Nanobody variants against a PepSY domain-containing protein

The target is a PepSY domain-containing protein from Nonomuraea, and the sequence used may represent a single domain of it. The site is a largely hydrophobic face of β-strands, with adjoining loops and one side of a helix.

Target sequence: MDAVKGSKVLSVQSNNGGRLWEVQLAGPDGTERLLEVDDLGRVSGVRVKDTGQGEKARVLGISKDARLSFDDAAAKVSSVVPEGRITHMSLDRYGDDALVWDADVLTSEGVWRGVKVDARSGAVTKNG

Starting nanobody (VHH) sequence: QLQLVESGGGLVQPGGSLRLSCEASGFTLKGTISYWYRQAPGKQRELVAFIIGERVTKYADSVKGRFTISRDNAKNTVYLQMNSLRPEDTAIYYCVTLLVDGDEPTKYWGKGTPVTVSS

The predicted pose of the binder on its target:
């Protein structure tokens, strides 16, 4: 059971008009897995695990440096766009050294908002 | 030992409401994907909803607008709020969690909780 304990969500993406979700997970050794979840809840996937030691180290660094988890970041996004639904959110370095949860949110009125959450401080920047 | 325990099912009249709960033990739901599936007698299991984290949700068209999936990571519990229930919602409802163990993702299923919508 330890795989779930050691894995972290790095990104989610809604595709095909909401009929497909891509989920990227990072394992405890920096191995990345991409999963697809379809309209019927079936899980299939392209496993993205052989990215070399350099990329594994980068992914581990991102995961270690992030103070806010996916759930922590999603909560921040919901506080600034309370009726919105996240259609994409990913963790990566942005600009020179910022570590950021970058979210796309669809409001109840059909308007797209961008929200960035600093993964260390929790500071929120809303674009639109 | 891993467990998913559903509760909250029962008999309800059309138009009524029920709230299902699914408590996980032996592992944490935080950062995982949780699902509700249902299976009516003689039919295939079908997705009702899933949730990634506490905020990213997807619903089957047949329940959209009537059902709400939610998750409370502090209580390690997934919920399904079912409103405006119809006889067609009669089924056994299963809590399911996606576990990644080794090379393949695996769905771990609860025992199910029956819901009957009838006059």
């Amino acid at each position: 059971m330890d795989a779930v304990k050691g894995s972290k969500v790095l990104s989610v993406q809604s595709n095909n008009g909401g009929r497909l979700w891509e989920v990227q997970l990072a394992g405890p050794d920096g191995t990345e897995r991409l999963l697809e979840v379809d309209d019927l809840g079936r899980v299939s996937g392209v496993r993205v695990k052989d990215t070399g030691q350099g990329e594994k180290a980068r992914v581990l660094g991102i995961s270690k440096d992030a103070r806010l988890s996916f759930d922590d970041a999603a909560a921040k996004v919901s506080s600034v766009v309370p009726e919105g639904r996240i259609t994409h959110m990913s963790l990566d370095r942005y600009g020179d050294d910022a570590l950021v949860w970058d979210a796309d949110v669809l409001t109840s009125e059909g308007v797209w908002r961008g929200v960035k959450v600093d993964a260390r401080s929790g500071a929120v920047t809303k674009n639109g | 030992q891993l467990q998913l325990v559903e509760s909250g099912g029962g008999l309800v009249q059309p138009g009524g409401s029920l709230r299902l709960s699914c408590e996980a033990s032996g592992f944490t739901l935080k950062g995982t994907i949780s699902y509700w599936y249902r299976q009516a007698p003689g039919k295939q299991r079908e997705l009702v909803a899933f949730i990634i984290g506490e905020r990213v949700t997807k619903y089957a068209d047949s329940v959209k607008g009537r059902f709400t999936i939610s998750r409370d990571n502090a209580k390690n519990t997934v919920y399904l709020q079912m409103n405006s229930l119809r006889p067609e919602d009669t089924a056994i409802y299963y809590c399911v969690t996606l576990l990644v163990d080794g090379d393949e993702p695996t769905k771990y299923w609860g025992k199910g909780t029956p819901v009957t919508v009838s006059s």

Nothing here has been assayed; all structures and effects on binding are a model's predictions. Residues are numbered sequentially along each chain, not by an antibody scheme.

In the starting design, the binder's CDR2 covers target Trp21, Val37 and Phe70, while CDR3 lies over target Arg33, Leu35 and Val43. Binder Tyr35, Tyr37 and Leu47 meet the turn around target Leu40 and Gly41, and several polar binder groups gather at Asp71 on the target helix. Each mutant is made from and compared with the baseline, the best design up to that point. All edits are in the binder.

Mutant 1. Applied to the baseline, E54R is predicted to disfavor binding. Glu54 in CDR2 hydrogen-bonds through its backbone to target Asp71. A positive side chain might seem well suited to that acidic neighbor, but the arginine mutant cannot be placed reliably on the target. Its bulk may be hard to accommodate beside the helix. The edit is dropped.

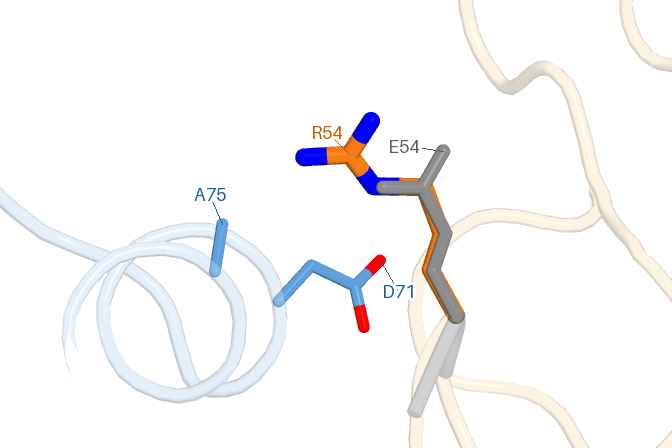
E54R near target Asp71 and Ala75, with the old side chain in gray, the new one in orange and target residues in blue. Only one of the repeated predictions is pictured each time, with dashes for its possible hydrogen bonds; the text follows the consensus of the predictions, so the two can differ.

Mutant 2. For I52Q with L98F, the computed result is a large loss of binding relative to the baseline. Ile52 in CDR2 rests against target Val12 and Phe70, and Leu98 in CDR3 against target Val43. Glutamine brings a polar amide to one hydrophobic patch and phenylalanine a larger ring to the other. No dependable complex emerges, and this mutant alone cannot divide the blame. Neither edit is kept.

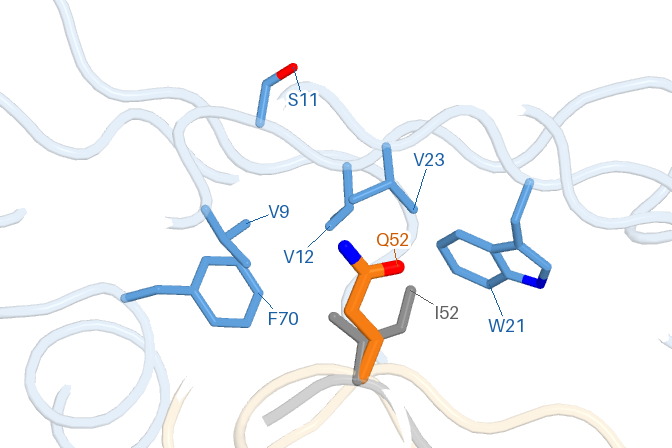
I52Q, with the mutant laid onto the earlier design's pose, among target Val9, Val12, Trp21, Val23 and Phe70.

Mutant 3. If T32Y is introduced, the predicted verdict for binding is essentially no change. Thr32 in CDR1 has no consistent target contact, whereas tyrosine lies against target Val4 and hydrogen-bonds to its backbone. Elsewhere, the hydrogen bond to the target Gly41 backbone passes from binder Tyr37 to Tyr35, and binder Ile33 loses target Val23. These gains and losses may cancel. Thr32 stays.

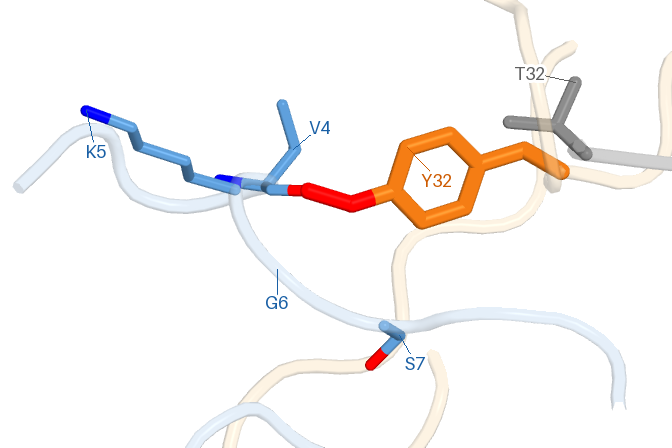
T32Y beside target Val4, Lys5, Gly6 and Ser7.

Mutant 4. Introduced into this binder, G53R is a major setback for modelled binding. Gly53 in CDR2 only grazes target Phe70 and Asp71, and the arginine mutant has no reliable binding geometry. Glycine probably lets the loop approach the helix closely, or take a backbone shape that other residues resist. The baseline is unchanged.

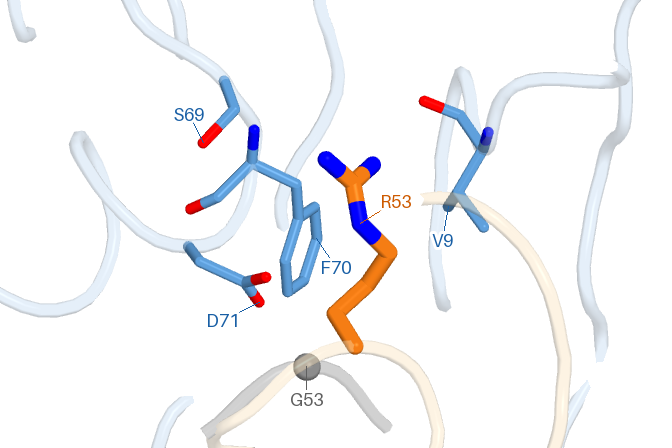
G53R with target Val9, Ser69, Phe70 and Asp71.

Mutant 5. Applied to the baseline, L99E is predicted to be roughly binding-neutral. Leu99 in CDR3 brushes target Val4, and glutamate makes similarly faint contact with target Met1 and Asp2. Binder Ile52 gains contact with target Trp21, and the backbone of binder Asp101 bonds to target Arg33, without evident benefit. The position appears peripheral, and the edit is not carried forward.

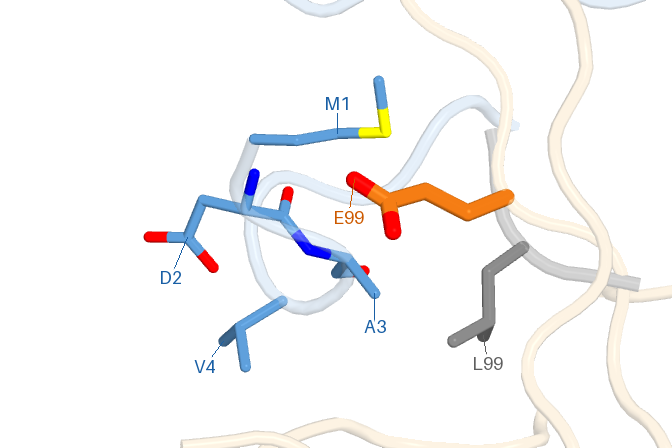
L99E beside target Met1, Asp2, Ala3 and Val4.

Mutant 6. For L98F alone, the computed result is a loss of binding relative to the baseline. Leucine fits against target Val43, whereas the phenylalanine mutant yields no trustworthy complex, suggesting too little room for a rigid ring. The loss is smaller than in mutant 2, which implies that I52Q adds harm of its own there. Leu98 is retained.

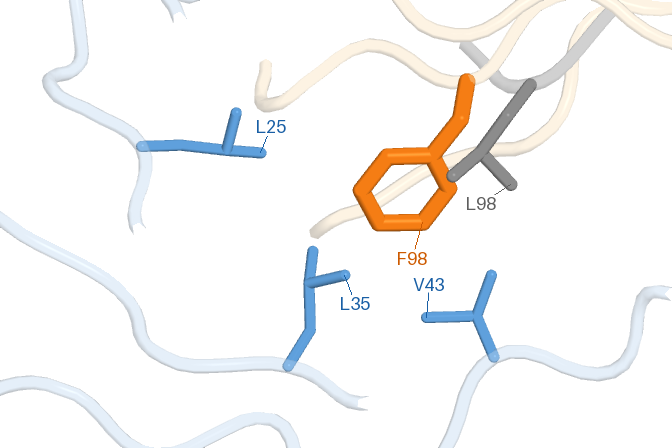
L98F with target Leu25, Leu35 and Val43.

Mutant 7. If D103W is introduced, the predicted verdict for binding is impairment. Asp103 in CDR3 makes only marginal contact with target Arg33, and the tryptophan mutant's placement is uncertain. The edit may remove a useful negative charge near that arginine or disturb the loop's shape. It is set aside.

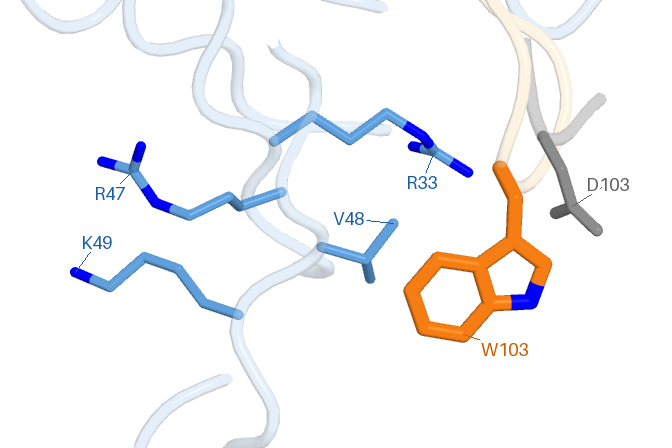
D103W near target Arg33, Arg47, Val48 and Lys49.

Mutant 8. Introduced at the same position, D103Y is a setback for modelled binding. Again an aromatic ring replaces the aspartate near target Arg33, and again no reliable complex results. Both mutants are consistent with a preference for a small or acidic residue at this basic edge of the target, though they do not separate size from charge. Asp103 stays.

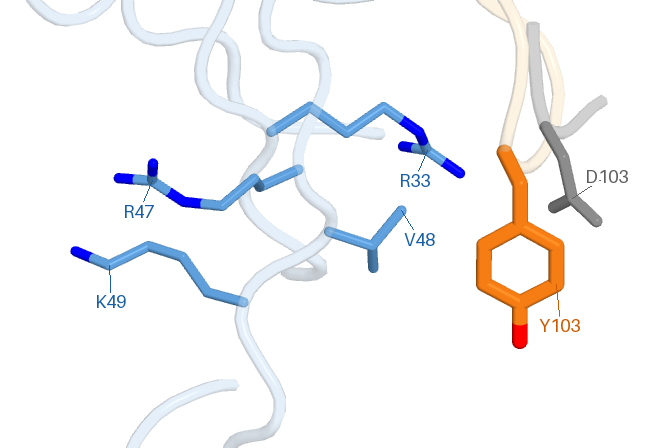
D103Y near target Arg33, Arg47, Val48 and Lys49.

Mutant 9. Applied to the baseline, E104Q leaves predicted binding about the same. Neither glutamate nor glutamine at this CDR3 position holds a steady contact with the target, so the charge seems dispensable. Binder Ile52 picks up target Trp21, while binder Tyr37 loses its hydrogen bond to the target Gly41 backbone. The edit is not adopted.

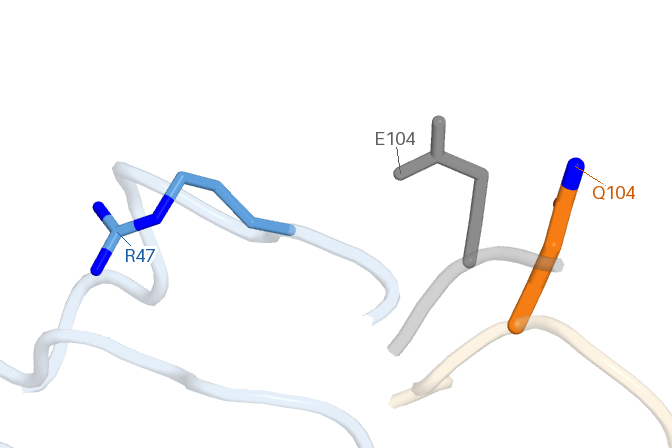
E104Q with target Arg47.

Mutant 10. For K30E, the computed result is a gain in binding over the baseline. Lys30 in CDR1 lies against target Asp71, whereas glutamate hydrogen-bonds to target Ser69, just ahead of the helix. A carboxylate is a good acceptor for a serine hydroxyl, and this bond may outweigh the cost of placing a negative charge close to Asp71. The K30E mutant becomes the baseline.

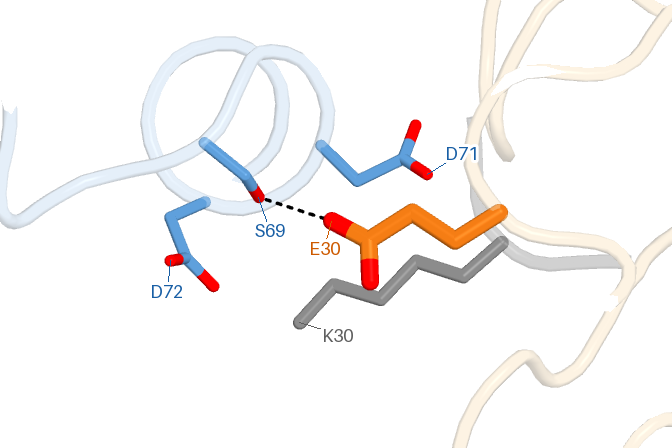
K30E with target Ser69, Asp71 and Asp72.

Mutant 11. If F50V and G102P are introduced, the predicted verdict for binding is severe impairment. Phe50 in CDR2 spans target Trp21, Val37 and Gly41, and the shorter valine keeps no steady contact with any of them. In CDR3, Pro102 preserves the backbone hydrogen bond that glycine makes to target Arg33. The lost aromatic packing is the likelier cause, although neither edit is tested alone. Both are discarded.

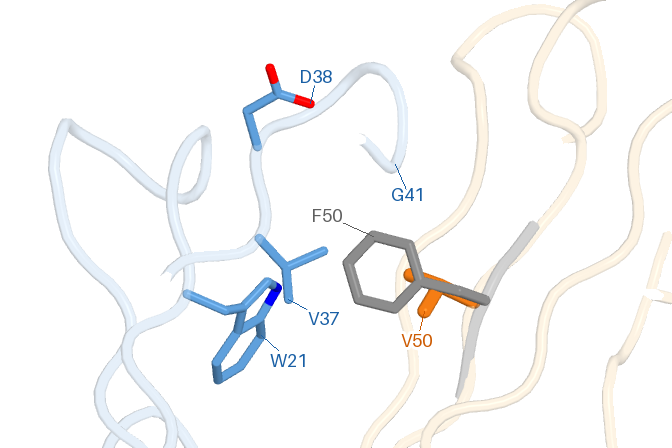
F50V with target Trp21, Val37, Asp38 and Gly41.

Mutant 12. Introduced together, K58H and P105A are a large improvement for modelled binding. Lys58 in CDR2 touches target Asp39 and hydrogen-bonds to the target Gly18 backbone; histidine stays against Asp39 and bonds to that residue's backbone instead. In CDR3, Pro105 sits on target Val43 and Val46, which alanine only skims. The bond from binder Glu30 to target Ser69 and the salt bridge from binder Arg71 to target Asp71 both disappear. Histidine may fit the target loop better, or alanine may relax CDR3, but the contacts do not explain so large a gain. Both edits enter the baseline, with neither credited alone.

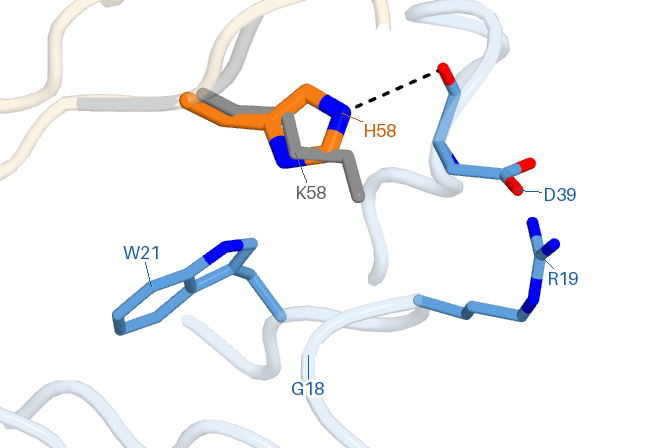
K58H with target Gly18, Arg19, Trp21 and Asp39.

Mutant 13. Applied to the baseline, Y35L with H58R is predicted to disfavor binding. Tyr35 in CDR1 covers target Gly41 and hydrogen-bonds to its backbone, while leucine lacks the hydroxyl and scarcely reaches it. Binder Arg58 leaves target Asp39 for Gly18, bonding to the backbone there as lysine does. Binder Phe50 also loses target Gly41, although binder Ala105 gains target Val43. A looser hold on this turn of the target could stem from either edit, and neither is kept.

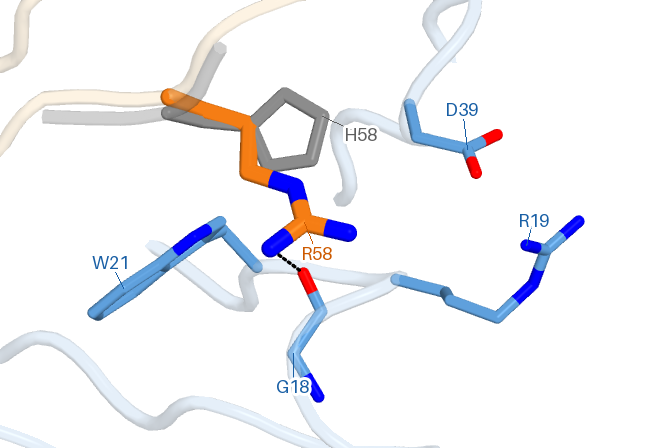
H58R with target Gly18, Arg19, Trp21 and Asp39.

Mutant 14. For I33L, the computed result is binding about level with the baseline. Ile33 in CDR1 lightly contacts target Val23, Leu35 and Val37. Leucine settles against Val37, and binder Val100 gains contact with target Leu35. This hydrophobic patch appears to accept either isomer, and Ile33 remains.

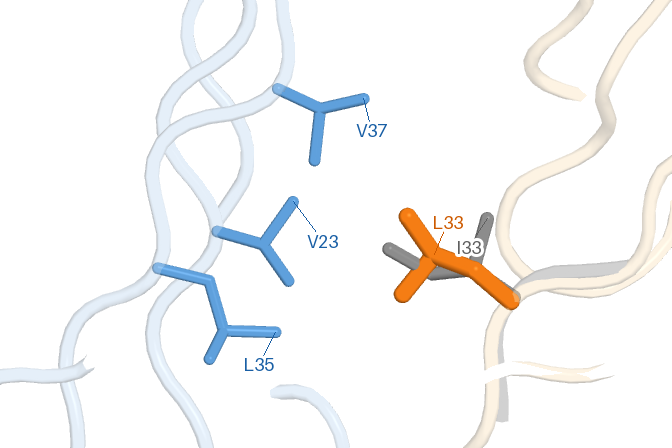
I33L with target Val23, Leu35 and Val37.

Mutant 15. If E54G is introduced, the predicted verdict for binding is improvement. Glu54 bonds through its backbone to target Asp71 but also presses a like charge against it; glycine leaves only a faint contact. Binder Arg71 regains its salt bridge to Asp71, binder Glu30 regains its bond to target Ser69, and binder His58 replaces Val56 against target Trp21. Relief of repulsion is plausible, but because arginine fares worse in mutant 1, small size or backbone freedom probably matters too. E54G joins the baseline.

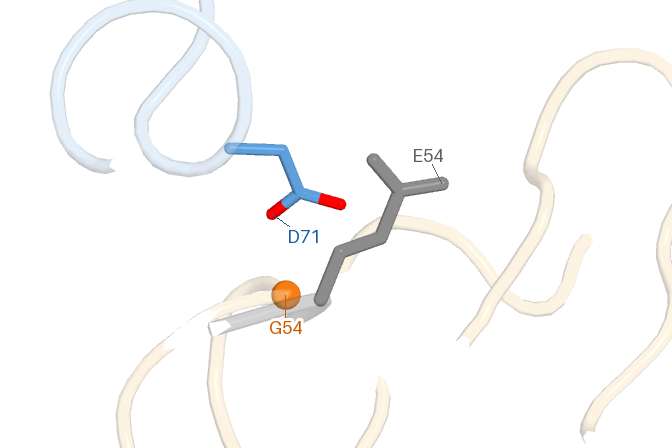
E54G beside target Asp71.

Mutant 16. Introduced into this binder, K107F is a roughly neutral change for modelled binding. Lys107 in CDR3 hydrogen-bonds to the target Gly41 backbone. Phenylalanine gives up that bond and leans on target Val43, while binder Leu2 gains contact with target Val4. The exchange of polar for hydrophobic contact seems about even, and Lys107 stays.

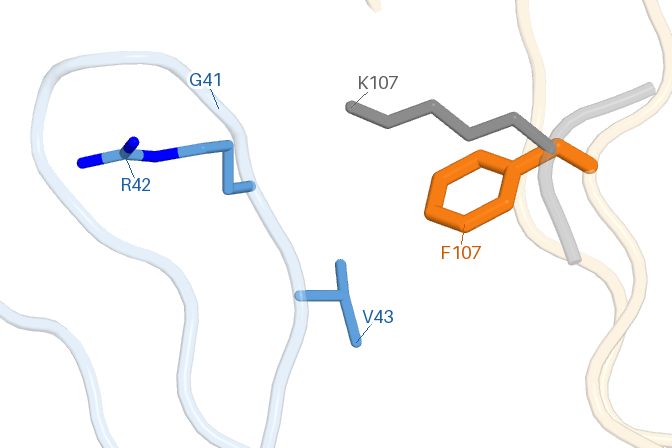
K107F with target Gly41, Arg42 and Val43.

The best design overall carries K30E, E54G, K58H and P105A. It ranks far above the starting design in predicted binding, and its interface is modelled with confidence.

Final sequence: QLQLVESGGGLVQPGGSLRLSCEASGFTLEGTISYWYRQAPGKQRELVAFIIGGRVTHYADSVKGRFTISRDNAKNTVYLQMNSLRPEDTAIYYCVTLLVDGDEATKYWGKGTPVTVSS

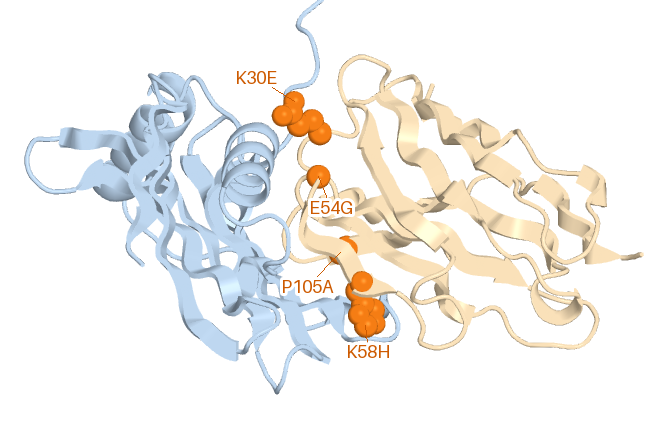
The whole final complex, with the target in pale blue, the binder in pale orange and the side chains that differ from the start as orange spheres.

Against this target, the predictions favor a closely fitted hydrophobic center on the binder: an aromatic residue at position 50 over target Trp21 and Val37, isoleucine at 52 beside Trp21, and leucine at 98 on target Val43. Around it, they favor side chains that hydrogen-bond to the target backbone from Asp39 to Gly41, as binder His58, Tyr37 and Tyr35 do. The support for His58 comes jointly with Ala105. At the helix, the preferred binder has glycines at 53 and 54 and a glutamate at 30 that reaches target Ser69, while its framework Arg71 and Asn73 engage target Asp71.

The predictions argue against arginine at binder positions 53 and 54, phenylalanine at 98 and large aromatics at 103. Less directly, since the edits come in pairs, they disfavor a polar residue at 52, a small one at 50, and leucine at 35 combined with arginine at 58. Binder positions 32, 33, 99, 104 and 107 tolerate the substitutions tried, but added contacts there bring no clear predicted gain.